# Shaping a minibinder against a flavodoxin family protein

Our starting design was a 75-residue minibinder with a short strand and three helices, modelled against a flavodoxin family protein from Micrococcaceae.

The target: MRAHIVYDSAFGNTKTVAEAVAQALEALNATAVSVADFDPGSLAADDLLVVGSPINGWRPTPRITQLLGQLANGKLKGINAAAFDTRIRFFIHGDAAKKMTKLLKDGGAHVVSSPA

The starting binder: QEVRVDFSGLAPTLARILREKYGEEEARRVARRMERLADEADEALRQGFSPDDRAAIRAIARALRDFARAILREQ

This is the structural model for those sequences.
């Protein structure tokens, strides 16, 4: 299994988080990669796809949204997936992680539901 | 300005994968690495960052510690 930590970042916060997650997941050969540089063809069965985005206008960034749209046609079957977001407190409406999670599920990824 | 990181969707998925594929000890190693990265971030704050950068670094360190706790909580 390999982990792909795909992020978009306007101010560096999401990149820093993605890099920390990748460092913590060394045993999974994790890499942090900008959405601009990510090749979806690099995903292999049973891999972990983590998507990280700042909240931008109540949603993930356009580049993350475009990537997840490309993956929605069942291309994530057999892939483990999860999402995280970063936000500035004054913009607490919208939830980029929830939107990305829904799109990952629509792509066929296995997403573990949080119990609470 | 306050920065927040939300790992609530990631931590359960990751904890399950780590335990099922790599075992409980690897899940604990990942949590410890996140705590070490949070400690390193706190240490880096002493190197003279702008007020905005310091707030962001603190938020990231807190989020990594919360993430580690969530991994250890998932069974």
């Amino acid at each position: 299994m390999r982990a792909h930590i795909v992020y978009d970042s306007a101010f560096g916060n999401t990149k820093t988080v993605a890099e920390a997650v990748a460092q913590a997941l060394e045993a999974l050969n994790a890499t942090a990669v900008s959405v601009a540089d990510f090749d979806p063809g690099s995903l292999a069965a049973d891999d972990l796809l983590v998507v990280g985005s700042p909240i931008n206008g109540w949603r993930p960034t356009p580049r993350i949204t475009q990537l997840l749209g490309q993956l929605a046609n069942g291309k994530l079957k057999g892939i483990n997936a999860a999402a995280f977001d970063t936000r500035i407190r004054f913009f607490i409406h919208g939830d980029a992680a929830k939107k990305m999670t829904k799109l990952l599920k629509d792509g066929g990824a296995h997403v573990v539901s949080s119990p609470a | 300005q306050e920065v927040r990181v939300d790992f609530s969707g990631l931590a359960p998925t990751l904890a399950r994968i780590l335990r099922e594929k790599y075992g409980e000890e690897e899940a604990r190693r990942v949590a410890r690495r996140m705590e070490r990265l949070a400690d390193e971030a706190d240490e880096a704050l002493r190197q003279g960052f702008s007020p905005d950068d310091r707030a962001a670094i603190r938020a990231i360190a807190r989020a990594l510690r919360d993430f580690a706790r969530a991994i250890l909580r998932e069974q």

Let's get our bearings. The binder's strand ran alongside a target strand, with binder E2, R4 and D6 making backbone hydrogen bonds to target R89, R87 and D85. The binder's first helix covered a largely nonpolar surface that included target L25, L48, V50 and A82. Its other two helices rested on the target helix running through V17, A20 and A24.

Every structure and outcome here was computed, and none was confirmed by experiment. Each mutant was built on, and compared with, the best design so far, which we'll call the reference. Mutated positions always belong to the binder.

## 1. Position 13

We begin in the first helix, where T to V at position 13 was predicted to strengthen binding. The threonine had packed against target A82 and V112 and made a hydrogen bond to the V112 backbone. Valine kept the packing without that bond. It is about the same shape, with a methyl in place of the hydroxyl, so these nonpolar neighbours probably suited it better. This mutant became the reference.

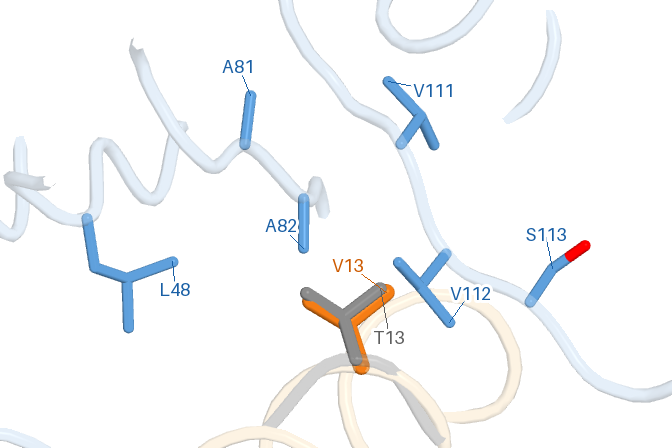
T to V at position 13 near target A82 and V112, with the old side chain in gray, the new one in orange and target residues in blue. Throughout, dashed lines are the polar contacts of just the one model drawn; the discussion ignores those that don't recur across predictions.

## 2. Positions 7 and 74

F to L at position 7, together with E to A at position 74, was predicted to bind worse. Binder F7, in the loop after the strand, had touched target V17, V21 and F84. The smaller leucine no longer reached V21, and the first helix also lost contacts with target V112 and S113. Position 74 had no consistent partner in either form. Suspicion fell on the missing ring, though this pair alone could not settle it.

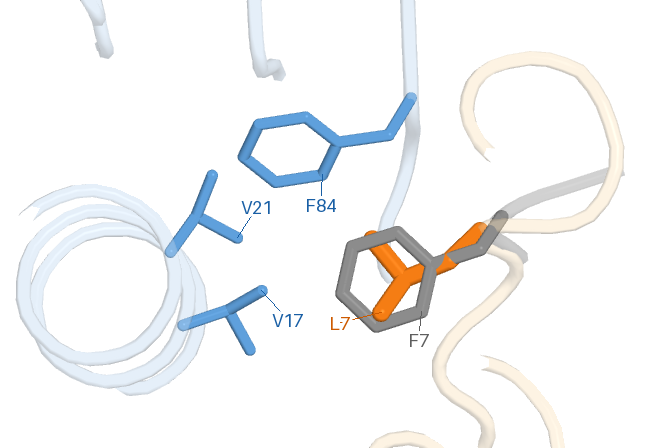
F to L at position 7, with target V17, V21 and F84.

## 3. Positions 4 and 13

R to Q at position 4 and V to W at position 13 brought a large predicted loss. Binder R4 had paired with target R87, and V13 had sat against target A82 and V112. The mutant could not be placed reliably, so we have no new contacts to read. Tryptophan may have been too bulky for a site that suited valine, but the glutamine could also have contributed.

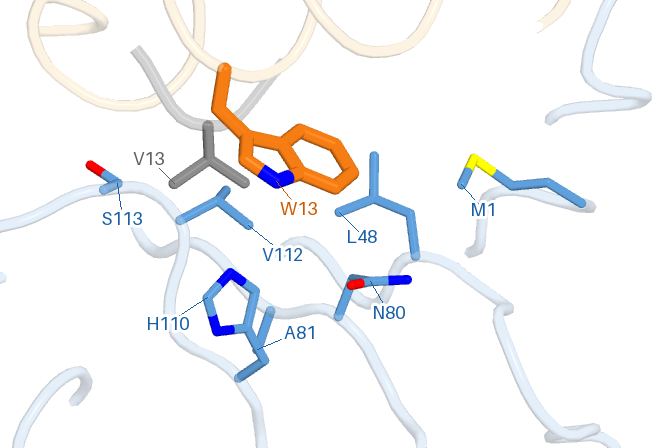
V to W at position 13, with target residues including L48, N80 and V112.

## 4. Positions 22 and 64

The calculation strongly disfavored Y to L at position 22 combined with L to A at position 64. Binder Y22 had leaned on target L28, while L64, in the third helix, had covered target A20. No trustworthy arrangement of the complex emerged. Both mutations shrank a contacting side chain, and either might have removed needed packing.

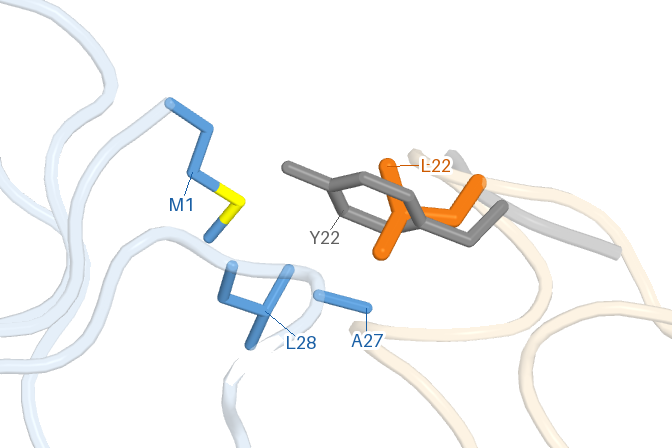
Y to L at position 22, with target M1, A27 and L28.

## 5. Position 5

On its own, V to L at position 5 was predicted to bind far worse. Binder V5 had projected from the strand onto target V17 and T86, and with leucine the binding geometry became uncertain. Why would one extra carbon matter so much? Valine branches close to the backbone, which suits a strand, whereas leucine reaches farther out. It may have crowded the target and disturbed the strand pairing.

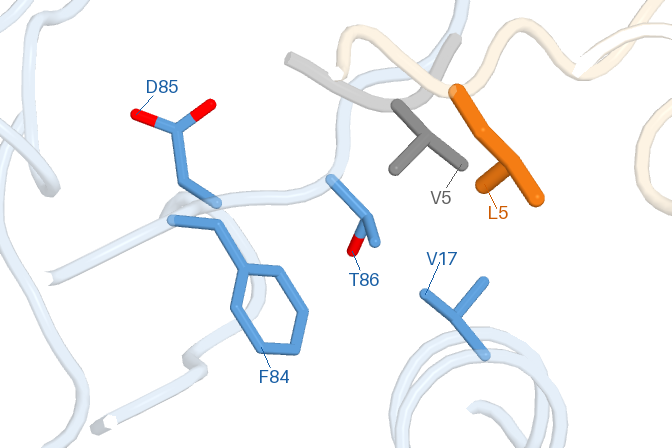
V to L at position 5, with target V17, F84, D85 and T86.

## 6. Positions 14, 21 and 74

L to V at position 14, K to P at position 21 and E to R at position 74 were together predicted to weaken binding sharply. Binder L14 had touched target L25, and K21 had met target M1 and formed a salt bridge with D46. E74 had no regular partner. The mutant found no convincing placement. Proline disrupts helices and valine has less reach than leucine, so we have at least two plausible causes.

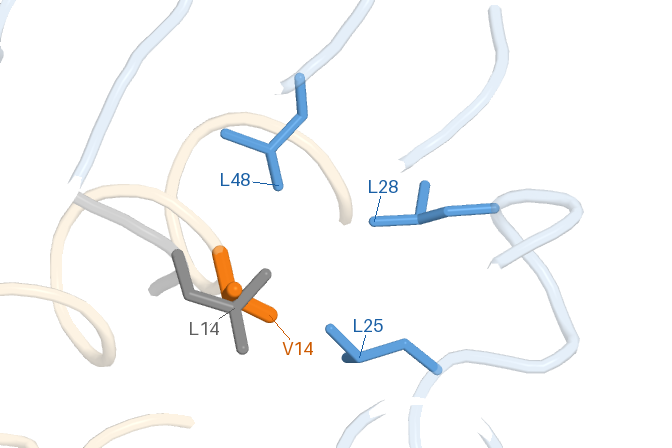
L to V at position 14, with target L25, L28 and L48.

## 7. Position 22

Y to F at position 22 was predicted to diminish binding. Both rings packed against target L28. Elsewhere, binder R33 gained contact with target E26, and binder P12 lost contact with target S113. Those shifts don't readily explain the result. The tyrosine hydroxyl apparently mattered, although no hydrogen bond from it to the target was seen.

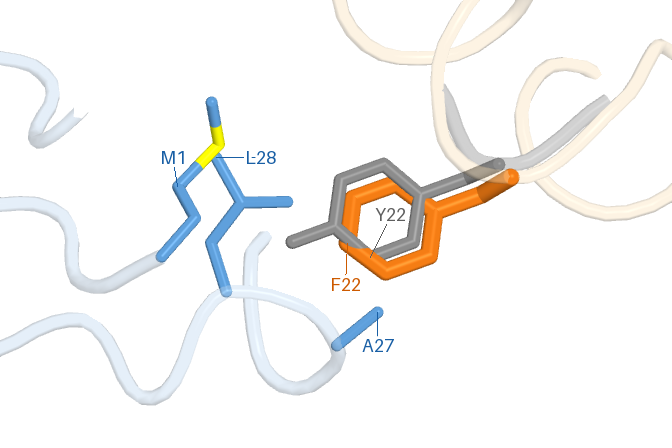
Y to F at position 22, with target M1, A27 and L28.

## 8. Position 16

With R to Q at position 16, predicted binding was essentially unchanged. Glutamine lay against target V112 as arginine had, suggesting that this first-helix contact did not need a positive charge. Binder P12 again drew away from target S113, this time at no evident cost. The reference kept its arginine.

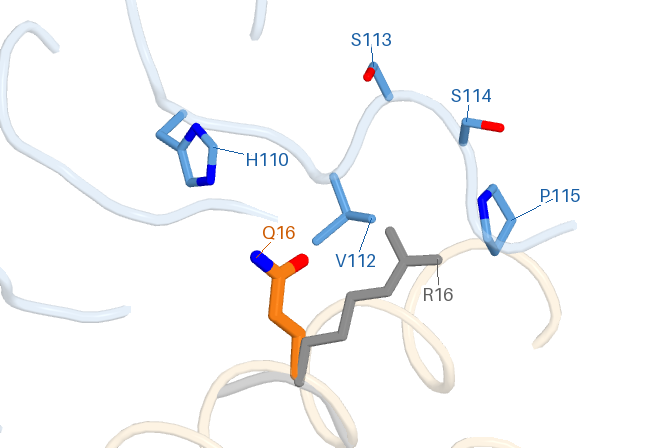
R to Q at position 16, with target H110, V112 and S113.

## 9. Position 74

The calculation was indifferent to E to A at position 74, and the reference stayed as it was. Neither side chain, near the end of the third helix, engaged the target consistently. Now think back to mutant 2. Since this mutation was neutral alone, the predicted loss there most likely came from replacing F7.

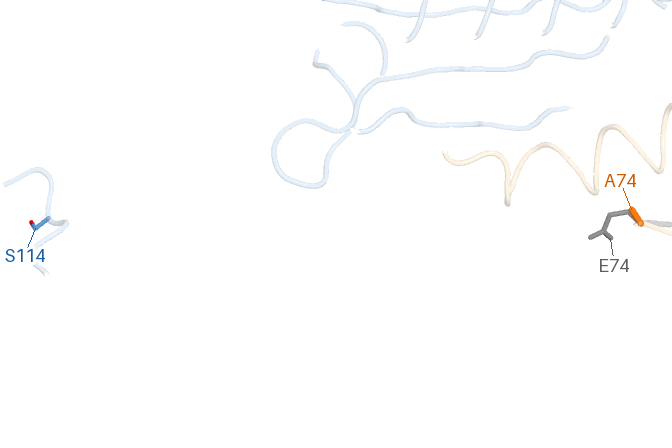
E to A at position 74, with target S114.

## 10. Position 4

R to E at position 4 was predicted to boost binding. The arginine had pressed against target R87, with target R89 nearby, putting positive charges together. Glutamate preserved the backbone bond to R87 and formed a salt bridge with R89. Trading repulsion for attraction is the natural reading. Binder Y22 also reached target A27, while P12 and R16 lost their contacts. E4 joined V13 in the reference.

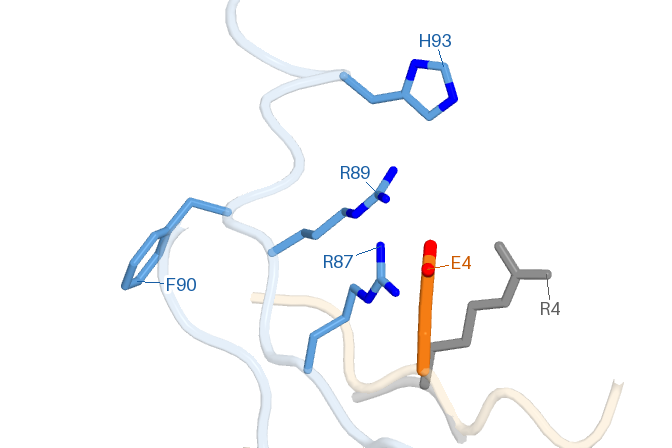
R to E at position 4, with target R87, R89, F90 and H93.

## 11. Positions 6, 8 and 21

D to N at position 6, S to G at position 8 and K to Q at position 21 gave a predicted gain. Binder D6 had sat close to target D85, acid beside acid. Asparagine retained the backbone pairing and added a hydrogen bond to D85. G8 just brushed target A83, where serine had made no lasting contact. Q21 gave up the salt bridge to target D46 and only grazed M1.

Meanwhile, target V21 exchanged contact with binder F7 for contact with binder M34. Relief of the charge clash is an appealing explanation, but no mutant separated the three mutations. All were carried forward.

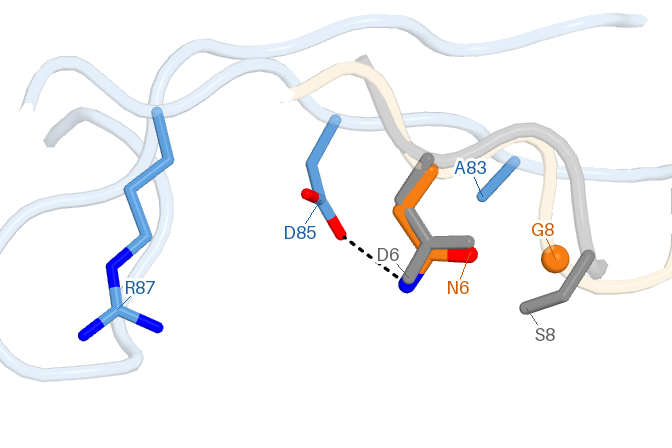
D to N at position 6 and S to G at position 8, with target A83, D85 and R87.

## 12. Positions 12 and 56

P to A at position 12 plus A to L at position 56 was predicted to bind much worse. A12 lightly touched target V112 and S114, where proline had had no stable contact. In the third helix, A56 had only skimmed target N13, whereas leucine packed against N13 and T16. Notice that added contact did not guarantee improvement: binder V3, Y22 and V30 lost contacts with target N13, A27 and A24, respectively. Leucine may have nudged the binder out of position, or losing proline may have altered the start of the first helix.

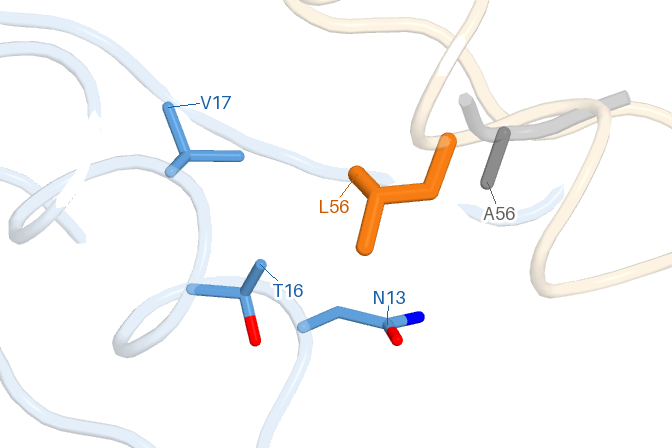
A to L at position 56, with the old binder laid onto the new pose, beside target N13, T16 and V17.

## 13. Position 22

Y to E at position 22 was heavily disfavored by the calculation. Tyrosine had covered target A27 and L28, but glutamate reached only A27. Binder L18 picked up contacts with target L25 and L28, and binder M34 lost target V21. A charged side chain seems a poor cover for this nonpolar patch. Taken with the phenylalanine result, this suggests that both ring and hydroxyl were useful.

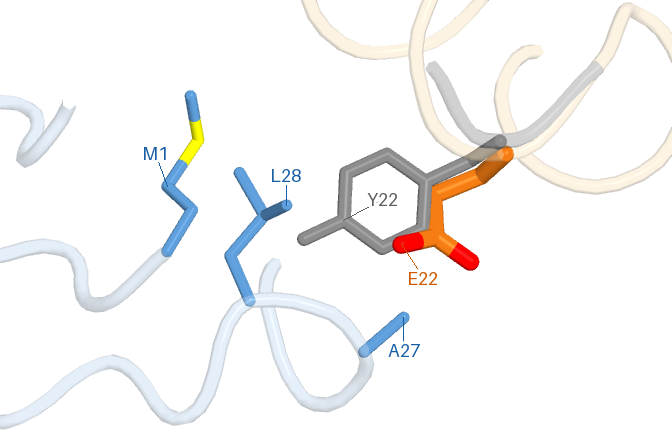
Y to E at position 22, with target M1, A27 and L28.

## 14. Positions 22 and 56

Pairing Y to E at position 22 with A to L at position 56 produced a steep predicted loss. In the reference, these positions had met target A27 and L28 and, faintly, N13. The mutant had no dependable binding arrangement. Glutamate alone had already been costly, so we learn little about leucine except that it offered no rescue.

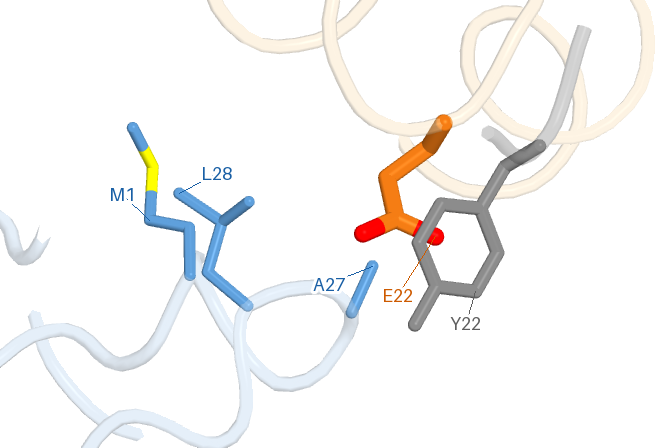
Y to E at position 22, shown against target M1, A27 and L28.

## 15. Positions 3, 9 and 22

V to I at position 3, G to E at position 9 and Y to E at position 22 were predicted to weaken binding. I3 packed against target N13, as valine had. E9 kept glycine's glancing contacts with target A82 and A83 and extended toward T101, V111 and S113. E22 again missed target L28, while binder N6 gained a hydrogen bond to target D95. The drop was milder than with E22 alone, so the other mutations may have partly compensated, though we can't say which.

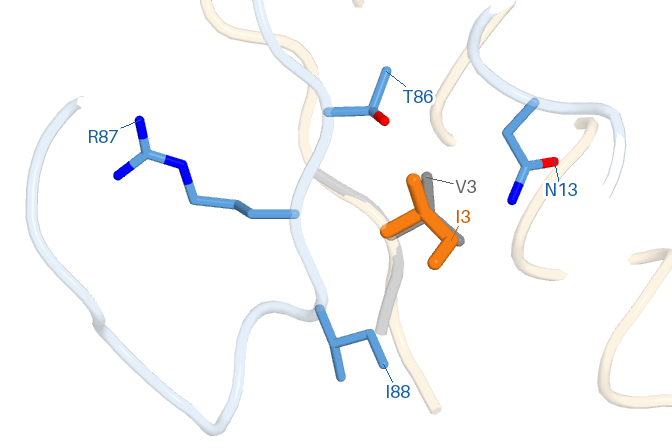
V to I at position 3, with the old binder laid onto the new pose, beside target N13, T86, R87 and I88.

## 16. Positions 14 and 18

L to V at position 14 with L to K at position 18 was predicted to diminish binding greatly. Binder L14 had packed against target L25 and L48, and L18 had lain just within reach of target L28. The calculation could not settle on a credible complex. Shortening one leucine and putting a charge in place of the other probably spoiled the nonpolar face of the first helix, though their shares remain unknown.

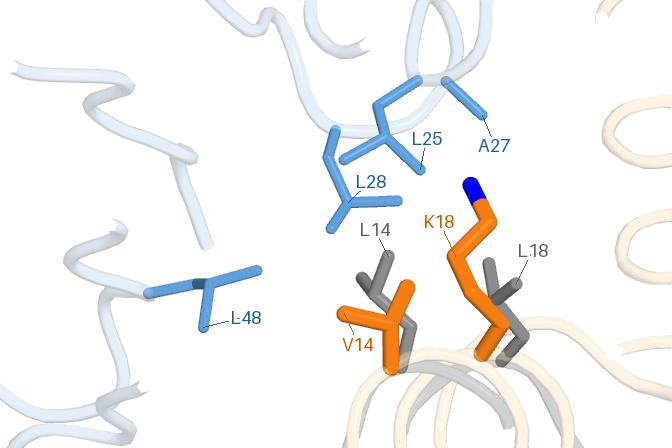
L to V at position 14 and L to K at position 18, with the mutant laid onto the earlier design's pose, near target L25, L28 and L48.

## 17. Positions 18 and 26

L to F at position 18 and E to I at position 26 were favored by the calculation. Phenylalanine packed against target L28, which leucine had only grazed. In the second helix, I26 made lighter contact with target A27 than glutamate had, and binder Y22 also lost that partner. Binder E4 added packing against target R87, and Q21 formed a hydrogen bond to target D46. Fuller coverage of L28 is a plausible reason, but neither mutation was tested alone. Both were kept.

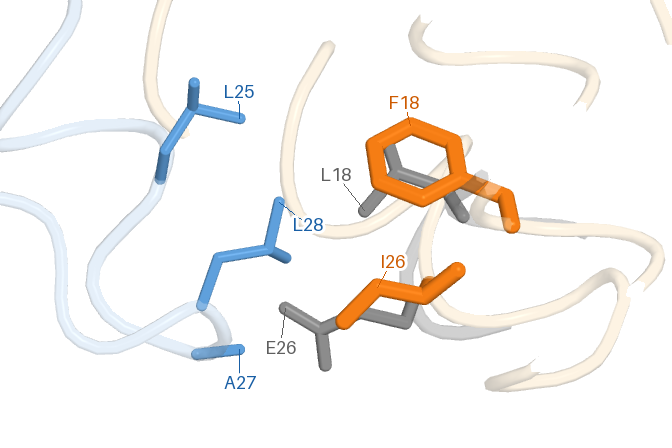
L to F at position 18 and E to I at position 26, with target L25, A27 and L28.

## What this target wants

That mutant was the best overall, with a confidently modelled interface and far better predicted binding than the start. It carried E4, N6, G8, V13, F18, Q21 and I26.

The final binder: QEVEVNFGGLAPVLARIFREQYGEEIARRVARRMERLADEADEALRQGFSPDDRAAIRAIARALRDFARAILREQ

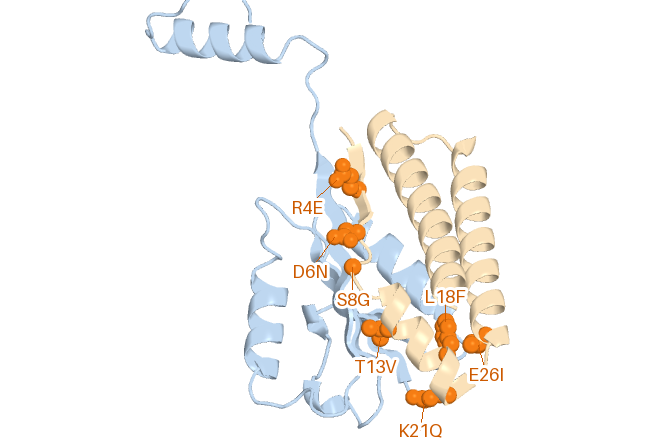
The whole final complex, with the target in pale blue, the binder in pale orange and the side chains that differ from the start as orange spheres.

So what should we take away? The predictions favor a binder strand paired through positions 2, 4 and 6, with side chains that complement the target's charges. That meant glutamate at 4, which ended up bridging to target R87 and R89, and, less certainly, neutral asparagine at 6 beside target D85. They also favor compact valine at 5 and phenylalanine at 7, both against target V17.

Along the first helix, the predictions favor nonpolar coverage, with binder L10, L14 and I17 over target V50, L25 and L48, and F18 and Y22 over target L28. Valine was preferred to threonine at 13, although its packing was no longer evident in the final complex. Binder V30, M34, L37, I60 and L64 covered the target helix, but none was tested individually. Positions 16 and 74 each tolerated a substitution.

The predictions argue against like charges facing across the paired strands, leucine at 5, and replacing Y22. Bulk at 13 or 56, a shorter side chain at 14 or 64, charge at 18 and proline at 21 also deserve caution, though each was disfavored only in combination with other mutations.